A tryptophan on one of the target's helices is the most distinctive residue of this site, which also includes several tyrosines, phenylalanines and histidines. The target is a peptidase M1 membrane alanine aminopeptidase domain-containing protein from Spirochaetota, possibly just one domain of it. All structures here are computed, and every verdict on binding is a prediction, not a measurement.

Target sequence: MEKINSILSGIDILISYRKNENVISQKLLGYAEEIIEYYNKTLGFYPYKKLLINPGFKSSFGGYPDRKDKIYLHGVNMFEVKPIEYWKWILSHEIAHIYFGFCIC

Starting binder, a three-helix minibinder: SDEEKLELLLRALEGIRLSMRLVEEIDDDPEVKEHIRRITSGIEELEEKIESGSVSAEEAIEIFARI

Here is the predicted structure of the unmutated complex.
């Protein structure tokens, strides 16, 4: 597993990715930054210091929150089968759950 | 407040909807279309419940957890 990160407004966004997915993972990181910026503006906060985005191993496509600040992206050959914009949508959906799955506070 | 939480939830739902519109324009995969349909239906039902005042903030958040 290789990793890239970006720090946006004090939030450390980390993506772990499979070998040979560096270019696509950089696009995905950019989308995560856009989504966090959108939610920071419209919701006013992000509840953690990190956002962890990892590849999953399930054959079904989609996102899955493993912990409150971690997201798995599942699917065999996912970037070959789904356009990268699909994964932007999945991220926007799963990051919203980070806010409200923890909004017991 | 309950009103603030509901407003924040409505804003998050709008964010999801905006990103789904981008995907709908470019992706013809039947599995993606079905997934978008399910999420859209869940969002619309939740928005109706919030707008009609038929759910509390806690109930709305629990419904969202299943979307």
């Amino acid at each position: 597993m290789e990793k890239i990160n970006s720090i946006l407004s004090g939030i450390d966004i980390l993506i772990s990715y499979r070998k040979n997915e560096n270019v696509i993972s950089q696009k995905l990181l950019g989308y995560a930054e856009e989504i966090i910026e959108y939610y920071n503006k419209t919701l006013g906060f992000y509840p953690y210091k990190k956002l962890l985005i990892n590849p999953g191993f399930k054959s079904s496509f989609g996102g899955y929150p493993d912990r409150k600040d971690k997201i798995y992206l599942h699917g065999v050959n996912m970037f070959e089968v789904k356009p990268i914009e699909y994964w932007k949508w999945i991220l926007s959906h799963e990051i919203a759950h980070i806010y409200f799955g923890f909004c017991i506070c | 407040s309950d009103e603030e939480k509901l407003e924040l939830l409505l804003r998050a739902l709008e964010g999801i909807r905006l990103s789904m519109r981008l995907v709908e324009e470019i992706d013809d995969d039947p599995e993606v279309k079905e997934h978008i349909r399910r999420i859209t239906s869940g969002i619309e039902e939740l928005e109706e419940k919030i707008e009609s005042g038929s759910v509390s903030a806690e109930e709305a958040i629990e419904i969202f957890a299943r979307i």

The binder's first and second helices meet at that tryptophan, target Trp89, while its first and third meet at target Phe100. Each variant is compared with the parent, meaning the best design so far.

L9W+I16Q+I61Y scores below the parent. The binder's Leu9 and Ile61 normally rest on target Phe100, and its Ile16 on target His93 and Ala96. The variant has no reliable pose, so its contacts are unknown. Two large rings may crowd Phe100, or glutamine may be too polar for the neighbouring patch.

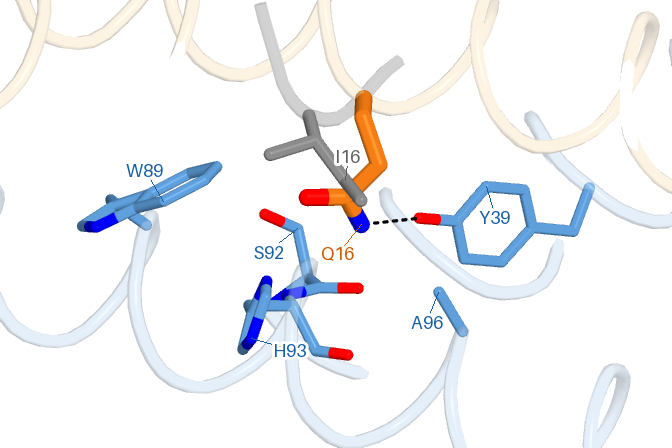
I16Q near target Trp89, Ser92, His93 and Ala96, with the old side chain in gray, the new one in orange and target residues in blue. Throughout, dashed lines are the polar contacts of just the one model drawn; the discussion ignores those that don't recur across predictions.

L22E+H35F scores about level with the parent, which is retained. Position 22, on the first helix, only grazes target Lys88 as either leucine or glutamate, so the opposite charges form no salt bridge. On the second helix, Phe35 lies against target Trp89 as His35 does, suggesting that either flat ring can serve there.

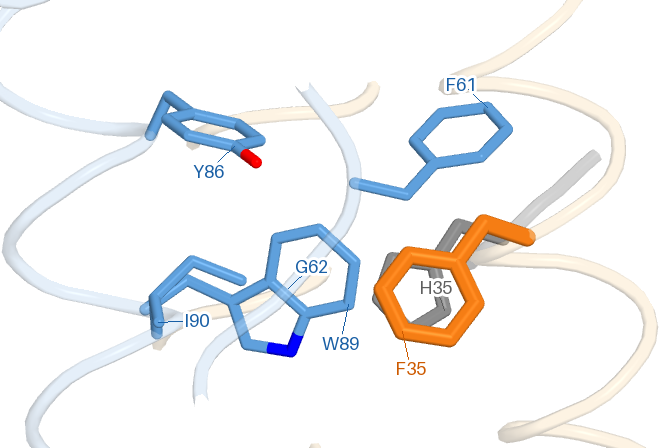
H35F with target Phe61, Tyr86 and Trp89.

With L8W+A12R, the design scores far below the parent. Both positions are on the first helix, where Leu8 touches target Leu43 and Phe100, and little Ala12 also touches Phe100. The variant cannot be placed with confidence. Both replacements are bulkier, and a close fit around the Phe100 ring may leave no room for one or both.

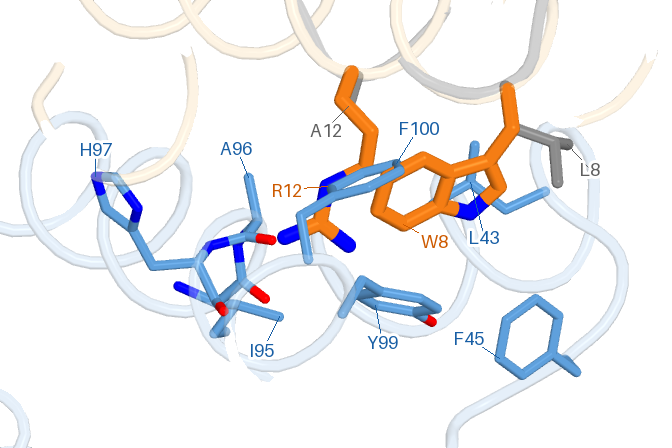
A12R and L8W, overlaid on the parent's pose, near target Leu43, Phe45 and Phe100.

S19T+I36V scores far above the parent. On the first helix, Thr19 keeps serine's hydrogen bond to target Ser92 and its contact with Trp89, and now also packs against Lys88 and Ser92. On the second helix, Val36 still reaches Trp89 despite being shorter than isoleucine. Adding a methyl group at one position and removing one at the other may improve the fit around the tryptophan, though neither edit is tested alone.

Nearby contacts shift too. The binder's His35 gains a hydrogen bond to target Tyr86, and its Leu22 takes over from Val23 and Ile26 against target Glu85. Both edits pass into the new parent.

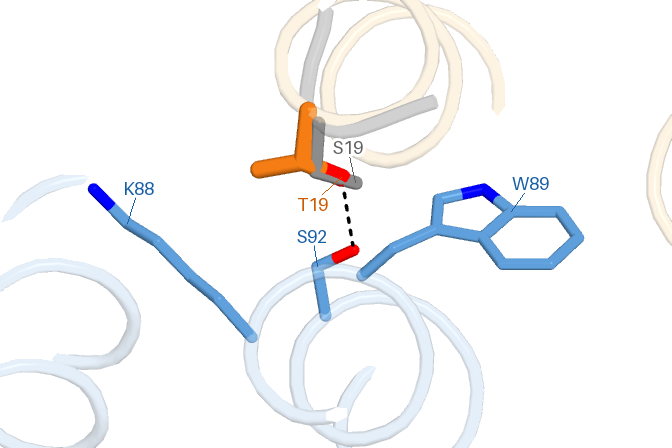
S19T with target Lys88, Trp89 and Ser92.

V23A+I61L scores far below this parent. The binder's Val23, late in the first helix, contacts target Tyr86 and Trp89, and its Ile61, on the third, contacts Phe100. No dependable pose emerges after the edits. Alanine probably leaves a gap between the aromatic rings, while leucine keeps isoleucine's size but branches differently, so either end of the interface could be disturbed.

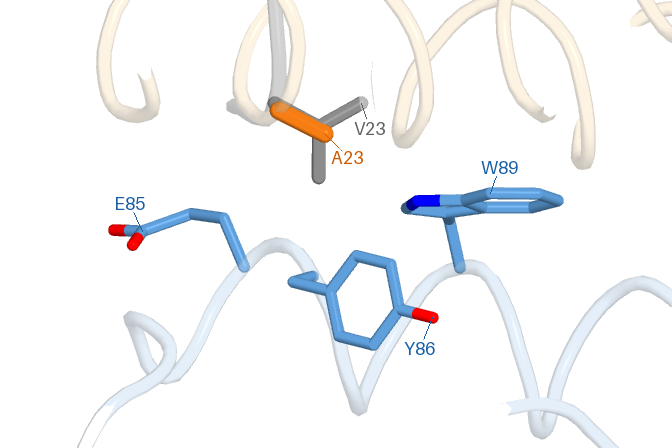
V23A with target Glu85, Tyr86 and Trp89.

G15E+L22Y also scores far below the parent. In the first helix, Gly15 just brushes target Tyr38, Tyr39 and Ser92, and Leu22 lies against target Glu85. The variant's placement is uncertain. A glycine that makes little contact can still matter by letting a helix approach closely, and glutamate would put bulk and charge into that space. The larger Tyr22 may contribute as well.

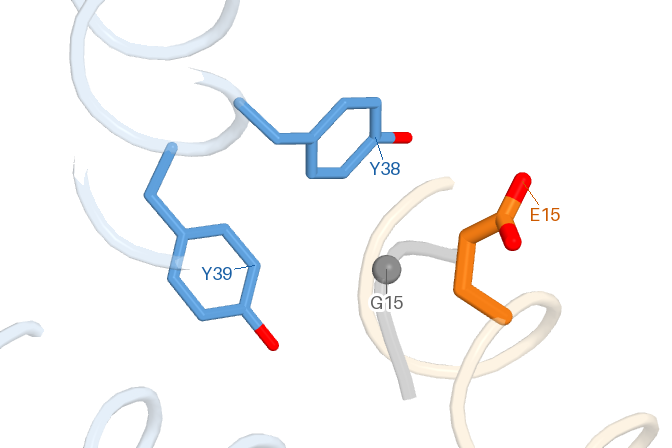
G15E with target Tyr38 and Tyr39.

For L8R+V23A+I39V, the score is far below the parent's. In the parent, Leu8 meets target Leu43 and Phe100, Val23 meets Tyr86 and Trp89, and Ile39, on the second helix, meets Trp89 and His93. Without a trustworthy pose, the new contacts cannot be read. Two of the edits shrink side chains around Trp89, which may leave it poorly covered.

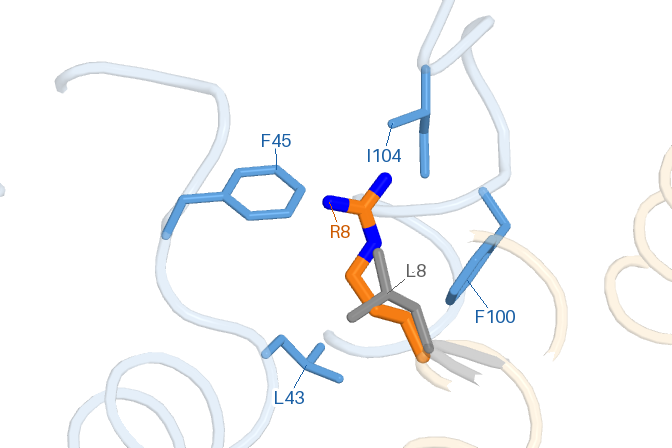
L8R, overlaid on the parent's pose, near target Leu43, Phe45 and Phe100.

L8R+H35K+I39V scores far below the parent too. Arg8 keeps leucine's contacts with target Leu43 and Phe100 and adds Phe45. Lys35 still touches target Trp89 but loses histidine's packing and hydrogen bond with Tyr86, and Val39 keeps Trp89 but lets go of His93. The binder's Glu31 also loses a salt bridge to target Lys82. A flexible, charged lysine may be a poor substitute for a ring beside two aromatic residues.

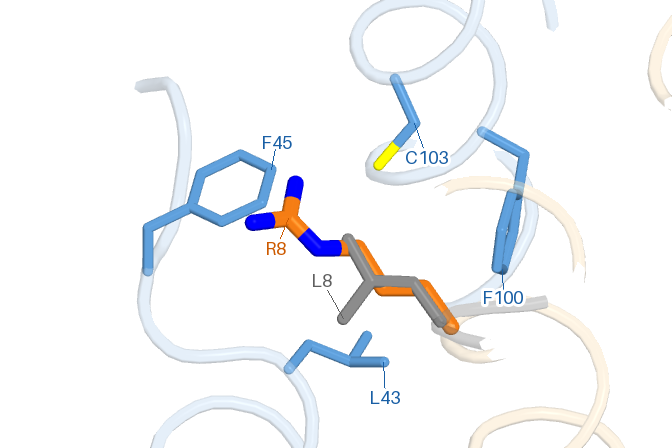
L8R with target Leu43, Phe45 and Phe100.

L9N+D29P yields a score far below the parent's. The binder's Leu9 presses on target Phe100, and its Asp29, in the loop after the first helix, forms a salt bridge with target Lys82. The prediction settles on no convincing arrangement. Asparagine offers the phenyl ring a polar amide in place of hydrocarbon, while proline removes the negative charge and restricts the loop, so each could be costly.

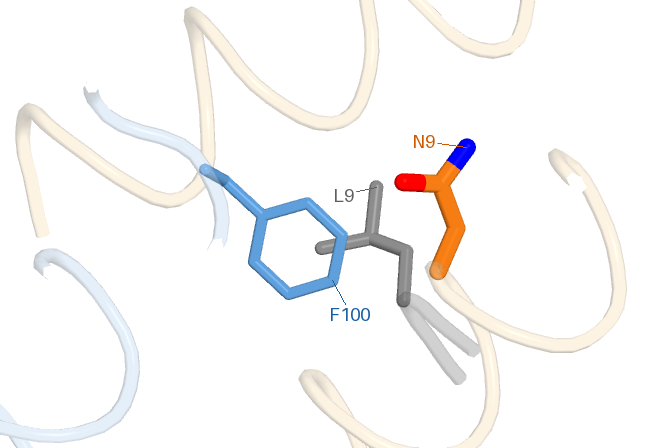
L9N, overlaid on the parent's pose, beside target Phe100.

G15D+T19A scores far below the parent. The binder's Gly15 sits close to target Tyr38, Tyr39 and Ser92, and its Thr19 packs against Lys88, Trp89 and Ser92 while hydrogen bonding to that serine. How the variant would dock is unclear. Alanine lacks both the hydroxyl and the reach of threonine. This is also the second poor result with an acid at position 15, consistent with a tight space there.

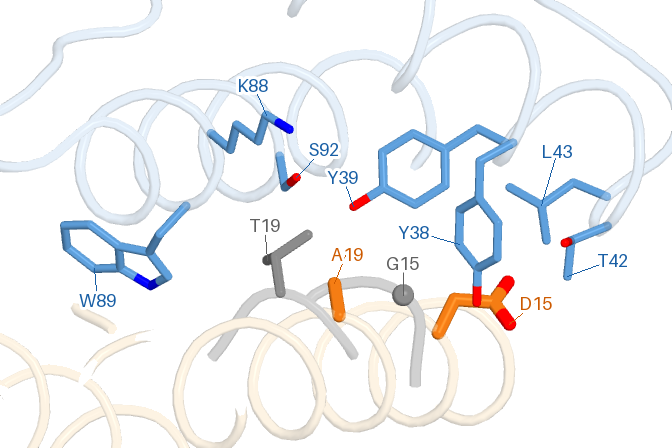
T19A and G15D with target Tyr38, Tyr39, Lys88, Trp89 and Ser92.

The pair F64I+A65E scores far below the parent. On the third helix, Phe64 spreads across target Ala96, His97 and Phe100, whereas Ala65 hardly meets His97. No credible pose is found. Isoleucine probably cannot cover the same area as the broad phenyl ring, although the new charge next door could share the blame.

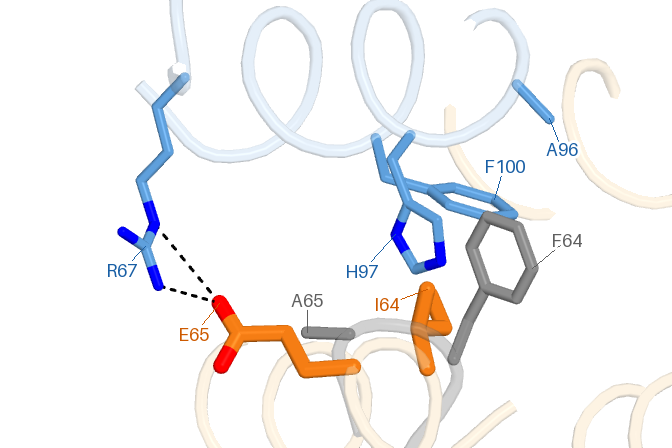
F64I and A65E with target Ala96, His97 and Phe100.

L8R+M20G+I39V scores above the parent. Arg8 again adds target Phe45 to Leu43 and Phe100, plausibly because its long hydrocarbon stem can lie along a nonpolar surface. On the first helix, Gly20 only skims target Trp89, which Met20 packs against in the parent, and this time Val39 holds both Trp89 and His93. The binder's Val23 and Ile26 regain target Glu85, its Ile16 moves from Ala96 to Ser92, and contacts with target Tyr38 and Leu43 by Leu18 and Arg11 fall away.

Removing methionine may let the helices settle differently around the tryptophan. The comparison with earlier variants is instructive: L8R and I39V fare badly alongside V23A or H35K but well alongside M20G, so those losses cannot simply be pinned on the shared pair. All three edits are carried forward.

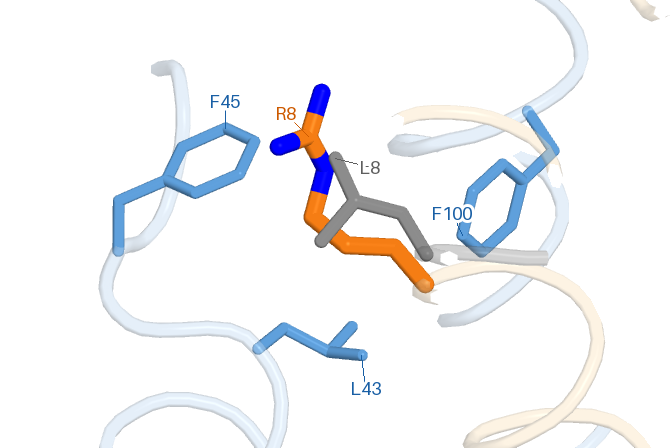
L8R with target Leu43, Phe45 and Phe100.

Against the updated parent, R11I+V23A scores far below. The binder's Arg11, on the first helix, hydrogen bonds to the backbone of target Thr42. Ile11 gives that up, instead packing on target Thr42 and Leu43 and bonding to Tyr38 through its own backbone. Ala23 keeps target Glu85 but loses Tyr86 and Trp89, and the binder's Asp27 loses its salt bridge to Lys82. Every variant containing V23A has dropped steeply, which suggests that those rings need valine's bulk, although the edit never appears alone.

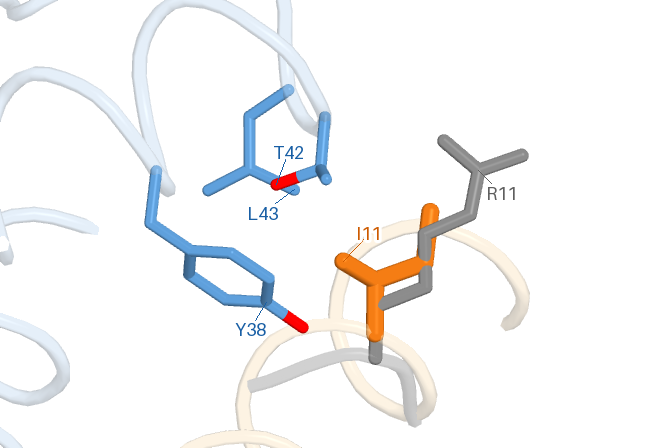
R11I with target Tyr38, Thr42 and Leu43.

R11V+E31F+V36F scores below the parent. Val11 makes the same exchange of contacts as Ile11. On the second helix, Phe31 reaches target Phe61 where glutamate has no lasting contact, and Phe36 stays on Trp89. However, the binder's Val23 loses target Glu85 and Tyr86, perhaps displaced by the added rings. The extra nonpolar contact does not appear to repay what is lost.

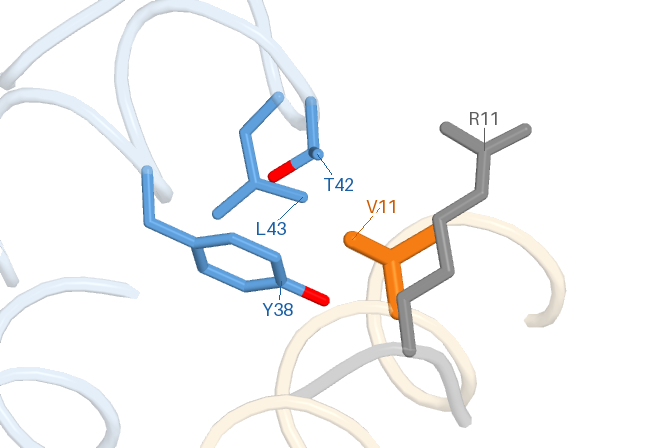
R11V with target Tyr38, Thr42 and Leu43.

R11S+A65V likewise scores below the parent. Ser11 makes a backbone hydrogen bond to target Tyr38 but does not reproduce arginine's bond to Thr42. Val65 merely brushes target His97, Phe100 and Gly101, adding little to alanine's faint contact. Serine is polar, so the loss suggests that position 11 needs reach as well as a hydrogen bond donor.

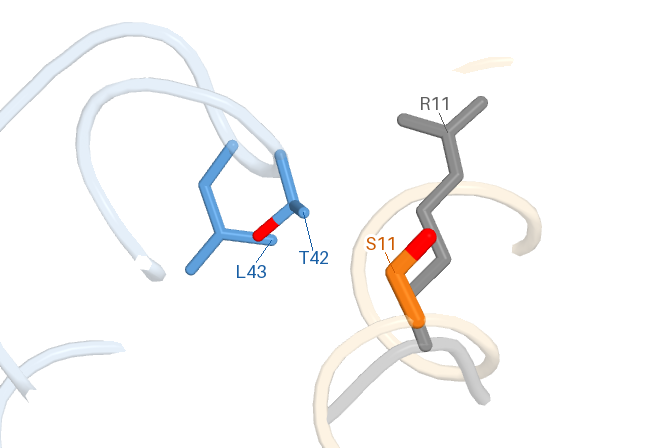
R11S with target Thr42 and Leu43.

With K5F+R11E, the score falls far below the parent's. Near the start of the first helix, Phe5 packs on target Phe100, whereas Lys5 rests on Cys105. The binder's Arg8 loses target Phe45 and Phe100, possibly pushed aside by the new ring, and bonds to the Leu43 backbone instead. Glu11 scarcely contacts target Thr42, and its carboxylate cannot donate a hydrogen bond to a backbone carbonyl as arginine can.

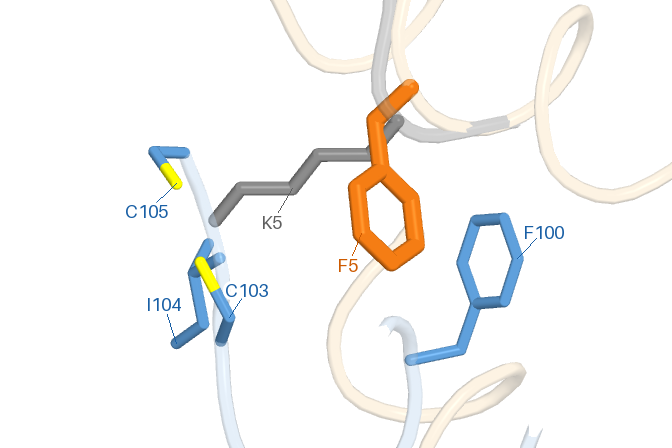
K5F with target Phe100, Ile104 and Cys105.

V32I+A65N scores below the parent. On the second helix, Ile32 touches the same target residues as valine: Phe61, Lys82 and Tyr86. Asn65 gains a hydrogen bond to target His97 and the binder's Thr19 re-forms one to Ser92, while its Asp27 stops packing on Lys82. These contacts do not readily explain the drop.

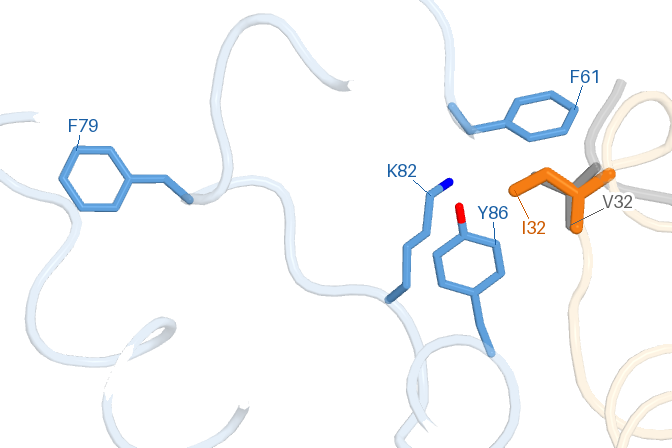
V32I with target Phe61, Lys82 and Tyr86.

The best design overall is therefore the parent carrying L8R+S19T+M20G+I36V+I39V. It scores far above the starting binder, and its interface is predicted with confidence.

Final binder: SDEEKLERLLRALEGIRLTGRLVEEIDDDPEVKEHVRRVTSGIEELEEKIESGSVSAEEAIEIFARI

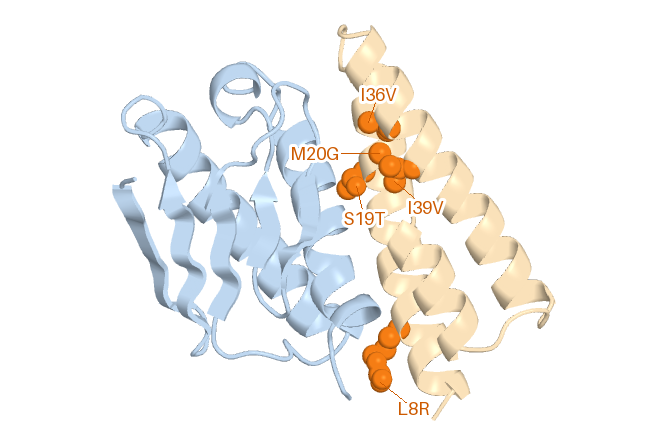
The final complex, with the target in pale blue, the binder in pale orange and side chains that differ from the start as orange spheres.

The predictions favor a close fit around two aromatic residues of the target, with the caution that every edit was judged in combination. Around Trp89 and its neighbours Tyr86 and His93, they favor compact, branched binder side chains: Thr19, Val23, Val32, Val36 and Val39, together with Ile16. Position 20 can be as small as glycine, and position 35 seems to suit a ring. Around target Phe100, they favor Leu9, a small Ala12, Ile61 and the broad Phe64, with Arg8 extending to target Leu43 and Phe45.

At the edges, the modelled interface prefers the binder's Arg11 bonded to the target Thr42 backbone, and its Asp27 and Asp29 paired with target Lys82. The changes to avoid, on these predictions, are an acid in place of Gly15, alanine in place of Val23, lysine at position 35, a shorter side chain at position 11, and large new rings or small polar groups against target Phe100.